# Reshaping a nanobody against a YdhG-like protein

The binder covers a patch of strands and loops on a bacterial YdhG-like domain-containing protein, where aromatic side chains lie near several charged ones. All structures here are modelled, so every effect on binding is a prediction and not a measurement.

Target: MRPKPPKTPDDYVELQQGWVRHYVEYLREHVQAAAAVTETLMWGHLVYLSDGPVLLIRAEGKRVLFAFWRGKRLQEVAPTLRPVGNYEMATIEIHEGQLPSPAVIESLVSRAVLLNKQLGNPQDVS

Starting nanobody: EVQLVESGGGLVQAGGSLRLSCVASGITLSEFAGAWYRQPPGNERDWVATIIDGSPEYADSVKGRFTVSRDNAKNTLYLQMNSLEPEDTATYYCWDFERGIWGQGTLVTVSS

Predicted structure:
């Protein structure tokens, strides 16, 4: 029997438990409220698209990753963004009790969406 | 030229093991995240495993049998596949999600 691909963002959230599930639900709500983004399940995680990938949400048992493809350019908004990878990505590593405010989330997301509109898909190399 | 190259595929009997490797040329593989997909014959490409910030995640069908890892010193993404089943037969691809680049694929055939 061949396994099916990951199904939906809602299925992903339903698998989470405890404070992690609450945090993912909270982040989903405020990300989608902040800008017109397409929520999808990619690579086994929540991914938000607008002119290419904007951010991902990854739930782990002891932390939630809130990572932005152009997060290095957003550190002024959220100094907790830790540069990762080899290009412009940065993540907020969220532990229990460390949830960003709605205002911070809105600013991160709206600015990240604008960056994709101005600079194009962050995955496109030119 | 920018490309990802998978290797380590081949013919193996059910219950066997293989280790797949993915290396890059023209770019550096993401130190943050990488993923493996597979495409069974005549089917769509399915997600298999992802490693993000050192933490692996797996499709339900491969949990406990496959292990994804990254060796930053060798700039190589690995997929260790144990207890292989005929349903694991597919072309396996690595994916660098920072740059949106697929590899060319390596064929794994698992016989009963």
């Amino acid at each position: 029997m061949r396994p099916k691909p990951p199904k939906t963002p809602d299925d992903y959230v339903e698998l989470q438990q405890g404070w992690v599930r609450h945090y993912v639900e909270y982040l989903r709500e405020h990300v989608q409220a902040a800008a017109a983004v397409t929520e999808t399940l990619m690579w086994g995680h929540l991914v938000y698209l607008s002119d290419g990938p904007v951010l991902l949400i990854r739930a782990e048992g002891k932390r939630v990753l809130f990572a932005f493809w152009r997060g290095k350019r957003l550190q002024e908004v959220a100094p907790t963004l830790r540069p990762v990878g080899n290009y412009e990505m940065a993540t907020i590593e969220i532990h229990e009790g460390q949830l960003p405010s709605p205002a911070v989330i809105e600013s991160l997301v709206s600015r990240a969406v604008l960056l994709n509109k101005q600079l194009g898909n962050p995955q496109d190399v030119s | 030229e920018v490309q990802l190259v998978e290797s380590g595929g081949g013919l193996v009997q059910a219950g066997g093991s293989l280790r797949l490797s993915c290396v890059a040329s023209g770019i550096t593989l993401s130190e943050f995240a990488g993923a493996w997909y597979r495409q069974p014959p005549g089917n769509e490409r399915d997600w298999v495993a992802t490693i993000i910030d050192g933490s692996p995640e797996y499709a339900d069908s491969v949990k406990g049998r496959f292990t994804v890892s990254r060796d930053n010193a060798k700039n190589t993404l690995y997929l260790q596949m144990n207890s292989l089943e005929p349903e694991d037969t597919a072309t396996y691809y690595c994916w660098d999600f920072e740059r949106g680049i697929w590899g060319q694929g390596t064929l794994v055939t698992v016989s009963s």

Numbering is sequential along each chain, without an antibody scheme. Swapped residues belong to the binder, and their partners to the target. Each candidate is built from, and compared with, the incumbent, the best design so far.

## E98F

Glu98 in CDR3 rests against Gly85, Tyr87 and Met89 and hydrogen-bonds to Asn86's backbone. What does phenylalanine do here?

Prediction: The modelled interface deteriorates. The ring reaches Trp69 but cannot hydrogen-bond, and the binder's Phe97 loses its backbone bonds too, which may explain the cost.

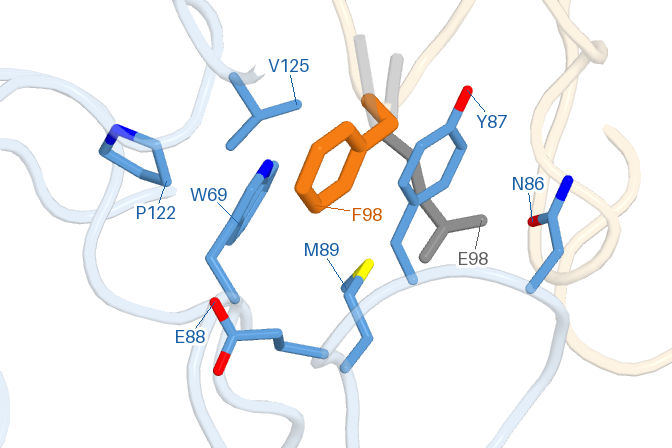
E98F near Trp69, Tyr87 and Met89, with the old side chain gray, the new one orange and target residues blue. Here and below, any dashes link polar atoms that lie close in one sampled model; only those that persist from model to model count as bonds in the text.

## I52M, D53N, R99H

In CDR2, Ile52 touches His45 and Arg58, and Asp53 forms salt bridges with Arg63 and Arg82. Arg99 hydrogen-bonds to Tyr87. How do these swaps fare together?

Prediction: Predicted affinity falls sharply. Met52 adds Leu56 and Leu65, but the salt bridges and the Tyr87 bond vanish. No single swap can be blamed.

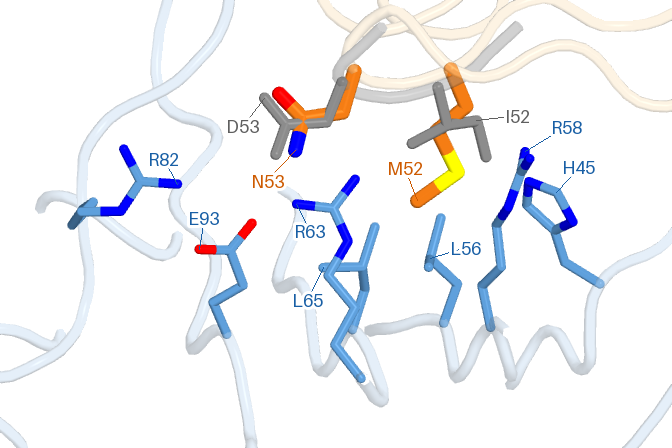
I52M and D53N near Arg58, Arg63 and Arg82.

## G100P

Gly100 only grazes Gln123. What about proline?

Prediction: The calculation is indifferent. Closer contact with Gln123 perhaps offsets the lost bond between the binder's Arg99 and Tyr87.

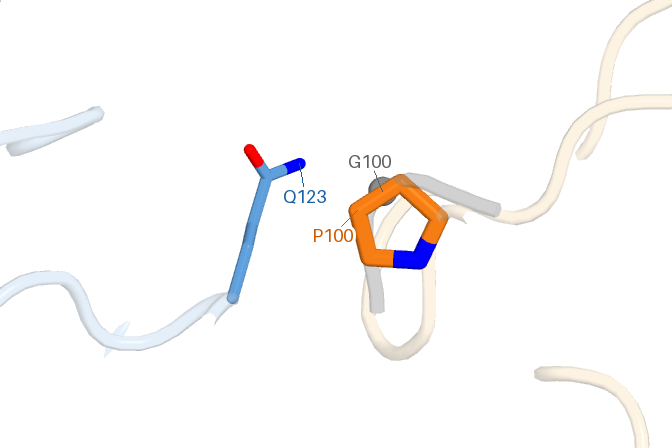
G100P beside Gln123.

## R99N

Arg99 bonds to Tyr87 and leans on Val125. How does the shorter asparagine compare?

Prediction: Predicted binding holds steady. Asn99 keeps the Tyr87 bond without reaching Val125, so length and charge seem dispensable.

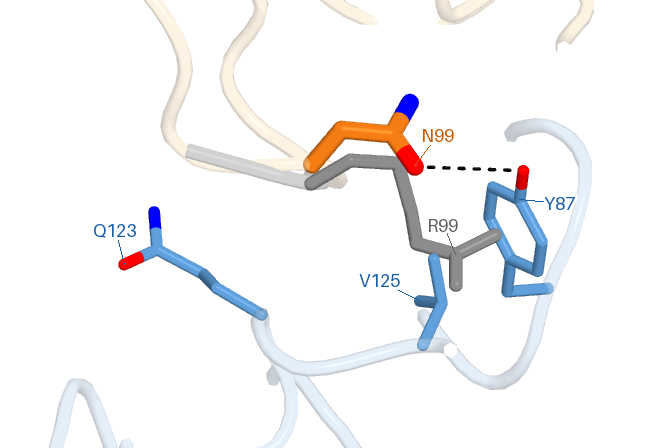
R99N near Tyr87 and Val125.

## F97Q

Phe97 lies against Trp43, its backbone bonding to Trp69 and Gln123. What happens with glutamine?

Prediction: The calculation strongly disfavors it and yields no reliable binding arrangement. A polar amide probably suits this hydrophobic spot poorly.

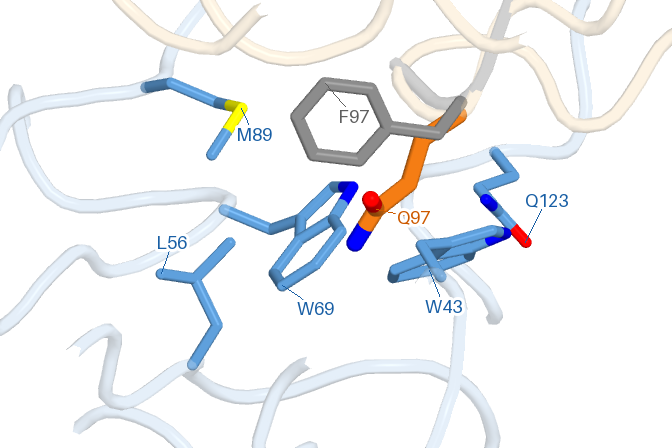
F97Q laid onto the incumbent's pose, near Trp43, Trp69 and Met89.

## T50S

Thr50 hydrogen-bonds to Trp43's backbone. Does serine change anything?

Prediction: Predicted affinity stays level. Serine makes the same bond, suggesting that threonine's methyl contributes little.

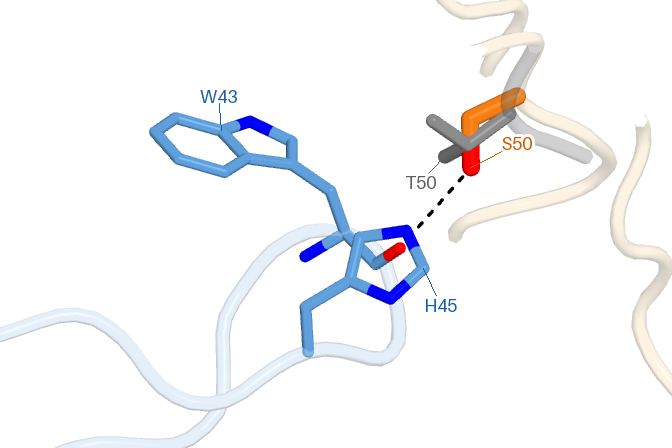
T50S beside Trp43 and His45.

## R99K

Arg99 still contacts Tyr87 and Val125. How does lysine, with the same charge, perform?

Prediction: The modelled interface is about as good. Lys99 stays against Tyr87 but bonds to Pro122's backbone instead, apparently an even trade.

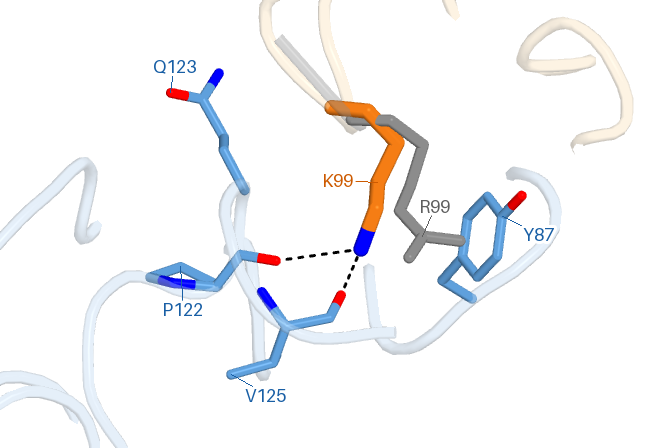
R99K near Tyr87 and Pro122.

## I27Y

Ile27 in CDR1 just brushes Tyr87. What comes of a larger, aromatic side chain?

Prediction: Predicted binding is essentially unchanged. Tyr27 also makes only glancing contact, while nearby gains and losses seem to cancel.

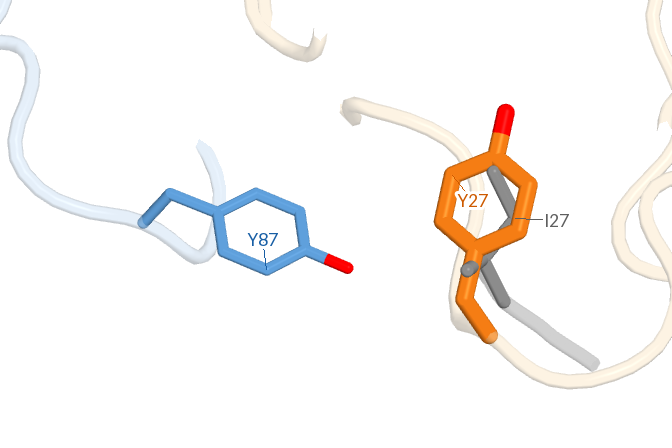
I27Y beside Tyr87.

## E98N

Glu98 nestles along the loop from Gly85 to Met89. How does a shorter, neutral amide do?

Prediction: Predicted binding is weaker. Asn98 bonds to Asn86 but leaves Gly85 and Met89, and the binder's Arg99 loses Tyr87. Glutamate's reach may matter alongside its hydrogen bonding.

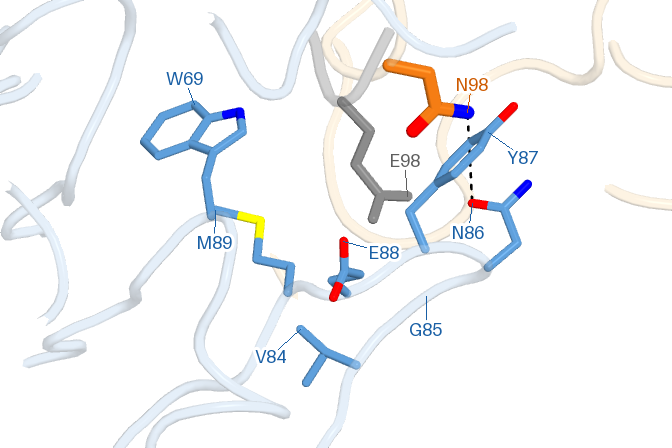
E98N near Asn86, Tyr87 and Met89.

## F32I, F97L, E98K

Phe32 touches Ala67, Val84 and Met89, Phe97 meets Trp43, and Glu98 holds Asn86's backbone. What follows from two smaller hydrophobes and a charge reversal?

Prediction: This candidate is heavily disfavored by the calculation, with no dependable placement on the target. Lysine cannot accept hydrogen bonds as glutamate does, though any of these swaps could be responsible.

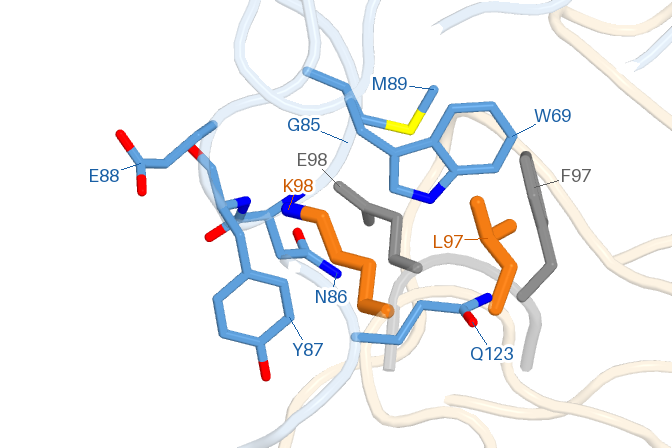
E98K and F97L laid onto the incumbent's pose, near Trp69, Asn86 and Met89.

## D53Y

Asp53 pairs with Arg63 and Arg82, close to the like-charged Glu93. What does tyrosine bring?

Prediction: Predicted affinity rises, and this candidate becomes the incumbent. Tyr53 lies against Arg58, Leu65 and Val84 and hydrogen-bonds to Thr91. That fit, and relief from Glu93, may outweigh losing the salt bridges and the packing of the binder's Phe32.

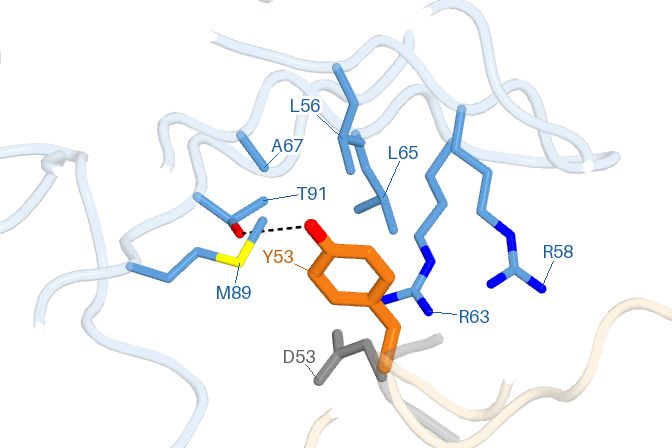
D53Y near Arg58, Leu65 and Thr91.

## I27V, Y53D, F97M

Ile27 now touches Asn86 and Tyr87, Tyr53 bonds to Thr91, and Phe97 sits among Trp43, Leu56, Trp69 and Met89. How do valine, a returning aspartate and methionine combine?

Prediction: The modelled interface improves, and all three swaps carry forward. Val27 keeps Asn86, Asp53 regains its salt bridges, and Met97 retains both tryptophans, plausibly because it remains hydrophobic. The gain belongs to the combination.

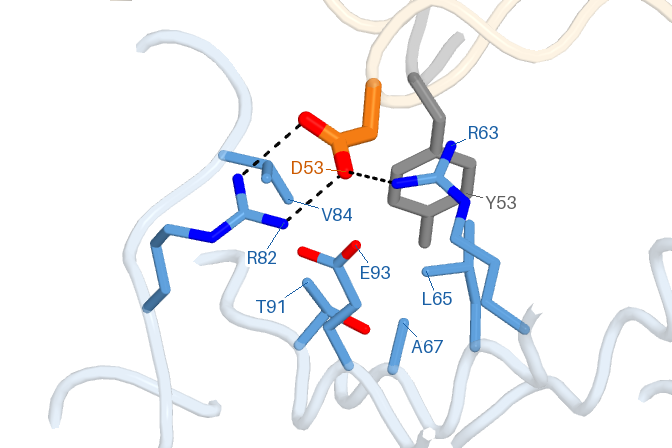
Y53D near Arg63, Arg82 and Val84.

## I52V, D53E, P56R

Ile52 skims His45, Leu56 and Leu65, Asp53 holds both arginines and touches Val84, and Pro56's backbone bonds to Arg58. What does reworking CDR2 do?

Prediction: Predicted affinity falls. Val52 meets Arg58 and Glu53 keeps the salt bridges, but the Val84 contact and backbone bonds to Arg58 and Arg63 disappear. Charge pairing alone seems insufficient, though no swap is isolated.

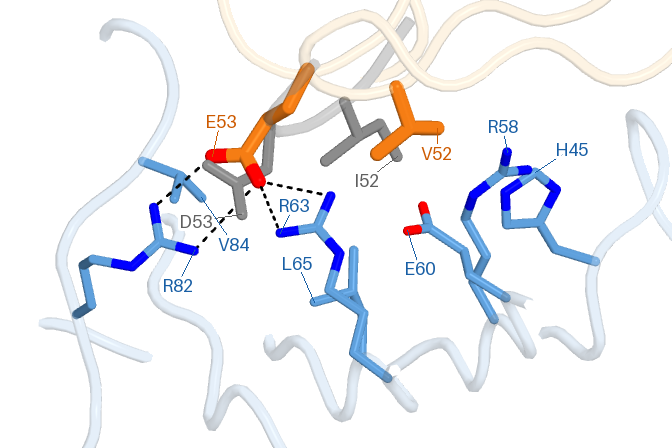
D53E and I52V near Arg58, Arg63 and Arg82.

## E31P, F32Y, E98T

Glu31 pairs backbone to backbone with Gly85 and Asn86, which Phe32 lightly touches. Glu98 bonds to the backbone from Asn86 to Met89. How does this trio fare?

Prediction: Predicted binding is much weaker, and the model cannot place the binder with confidence. Proline lacks a backbone NH and threonine is short, so either might loosen the hold on this loop.

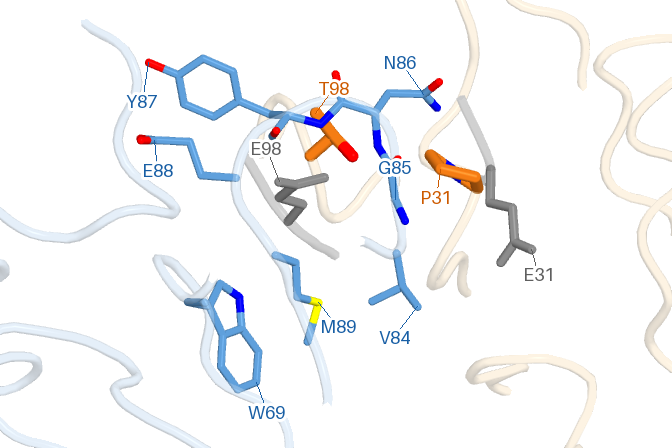
E98T and E31P laid onto the incumbent's pose, near Gly85, Asn86 and Tyr87.

## W95A

Trp95 presses against Trp43 and Gln123. What happens when it shrinks to alanine?

Prediction: The calculation favors this candidate, making it the incumbent. The binder shifts, Ala95 still touches Trp43, and the binder's Ala35 joins it. Removing bulk may let the target's tryptophan settle in more snugly.

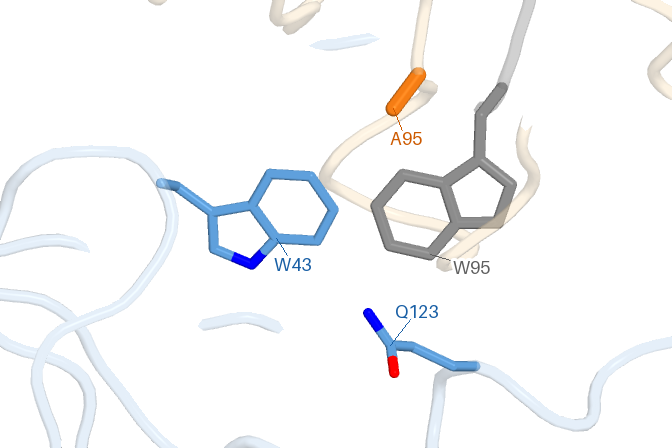
W95A beside Trp43 and Gln123.

## G100A

Gly100 remains at the fringe of Gln123. Does a methyl group matter?

Prediction: Predicted affinity hardly moves. Ala100 makes fuller contact with Gln123, apparently to little effect, and glycine stays.

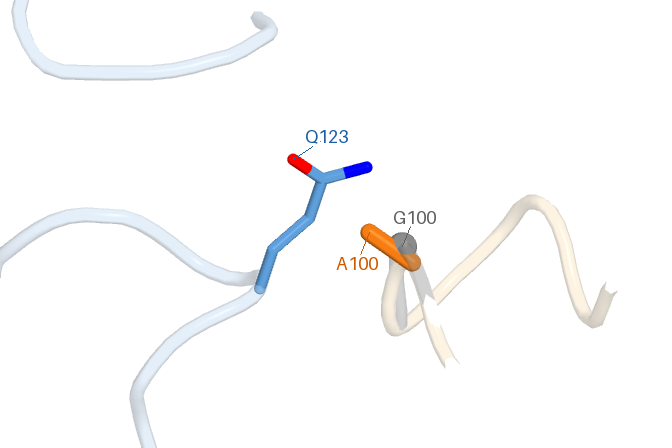
G100A beside Gln123.

## T50I

Thr50 bonds to Trp43's backbone and, through its own backbone, to Arg58. How does isoleucine compare?

Prediction: The modelled interface deteriorates. Ile50 touches Trp43, but both bonds go and the binder shifts. Since serine was tolerated earlier, the missing hydroxyl or added bulk is the likely cause.

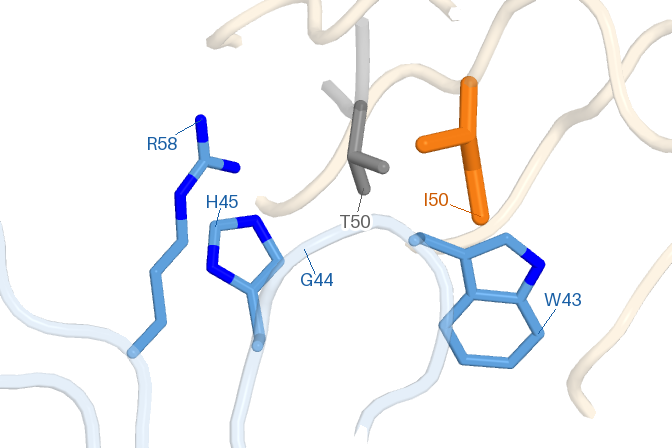
T50I near Trp43 and Arg58.

## What the target wants

The best design carries I27V, W95A and F97M, with Asp53 restored. Its modelled interface is confident, and its predicted binding is far stronger than the starting nanobody's.

Final nanobody: EVQLVESGGGLVQAGGSLRLSCVASGVTLSEFAGAWYRQPPGNERDWVATIIDGSPEYADSVKGRFTVSRDNAKNTLYLQMNSLEPEDTATYYCADMERGIWGQGTLVTVSS

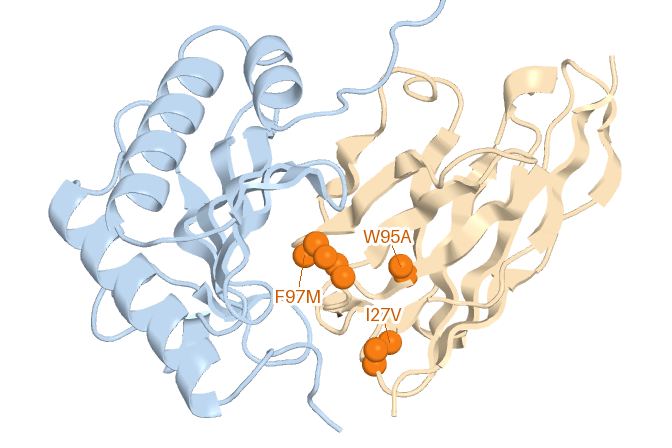
The final complex, with the target pale blue, the binder pale orange and side chains that differ from the start as orange spheres.

The predictions favor a roomy hydrophobic cradle for the target's Trp43, formed by the binder's Ala35, Tyr37, Trp47, Ala95, Met97 and Trp102. Binder position 95 does better small, 97 suits methionine or phenylalanine, and 50 prefers a small hydroxyl side chain.

Along the target's Gly85 to Met89 loop, they favor keeping the binder's Glu98, whose long side chain accepts hydrogen bonds from the backbone. Binder position 53 can use aspartate against the target's Arg63 and Arg82, or tyrosine against its Leu65 and Val84. Binder positions 27, 99 and 100 appear more forgiving.

The calculations argue against glutamine at 97, isoleucine at 50, and an aromatic ring or short amide at 98.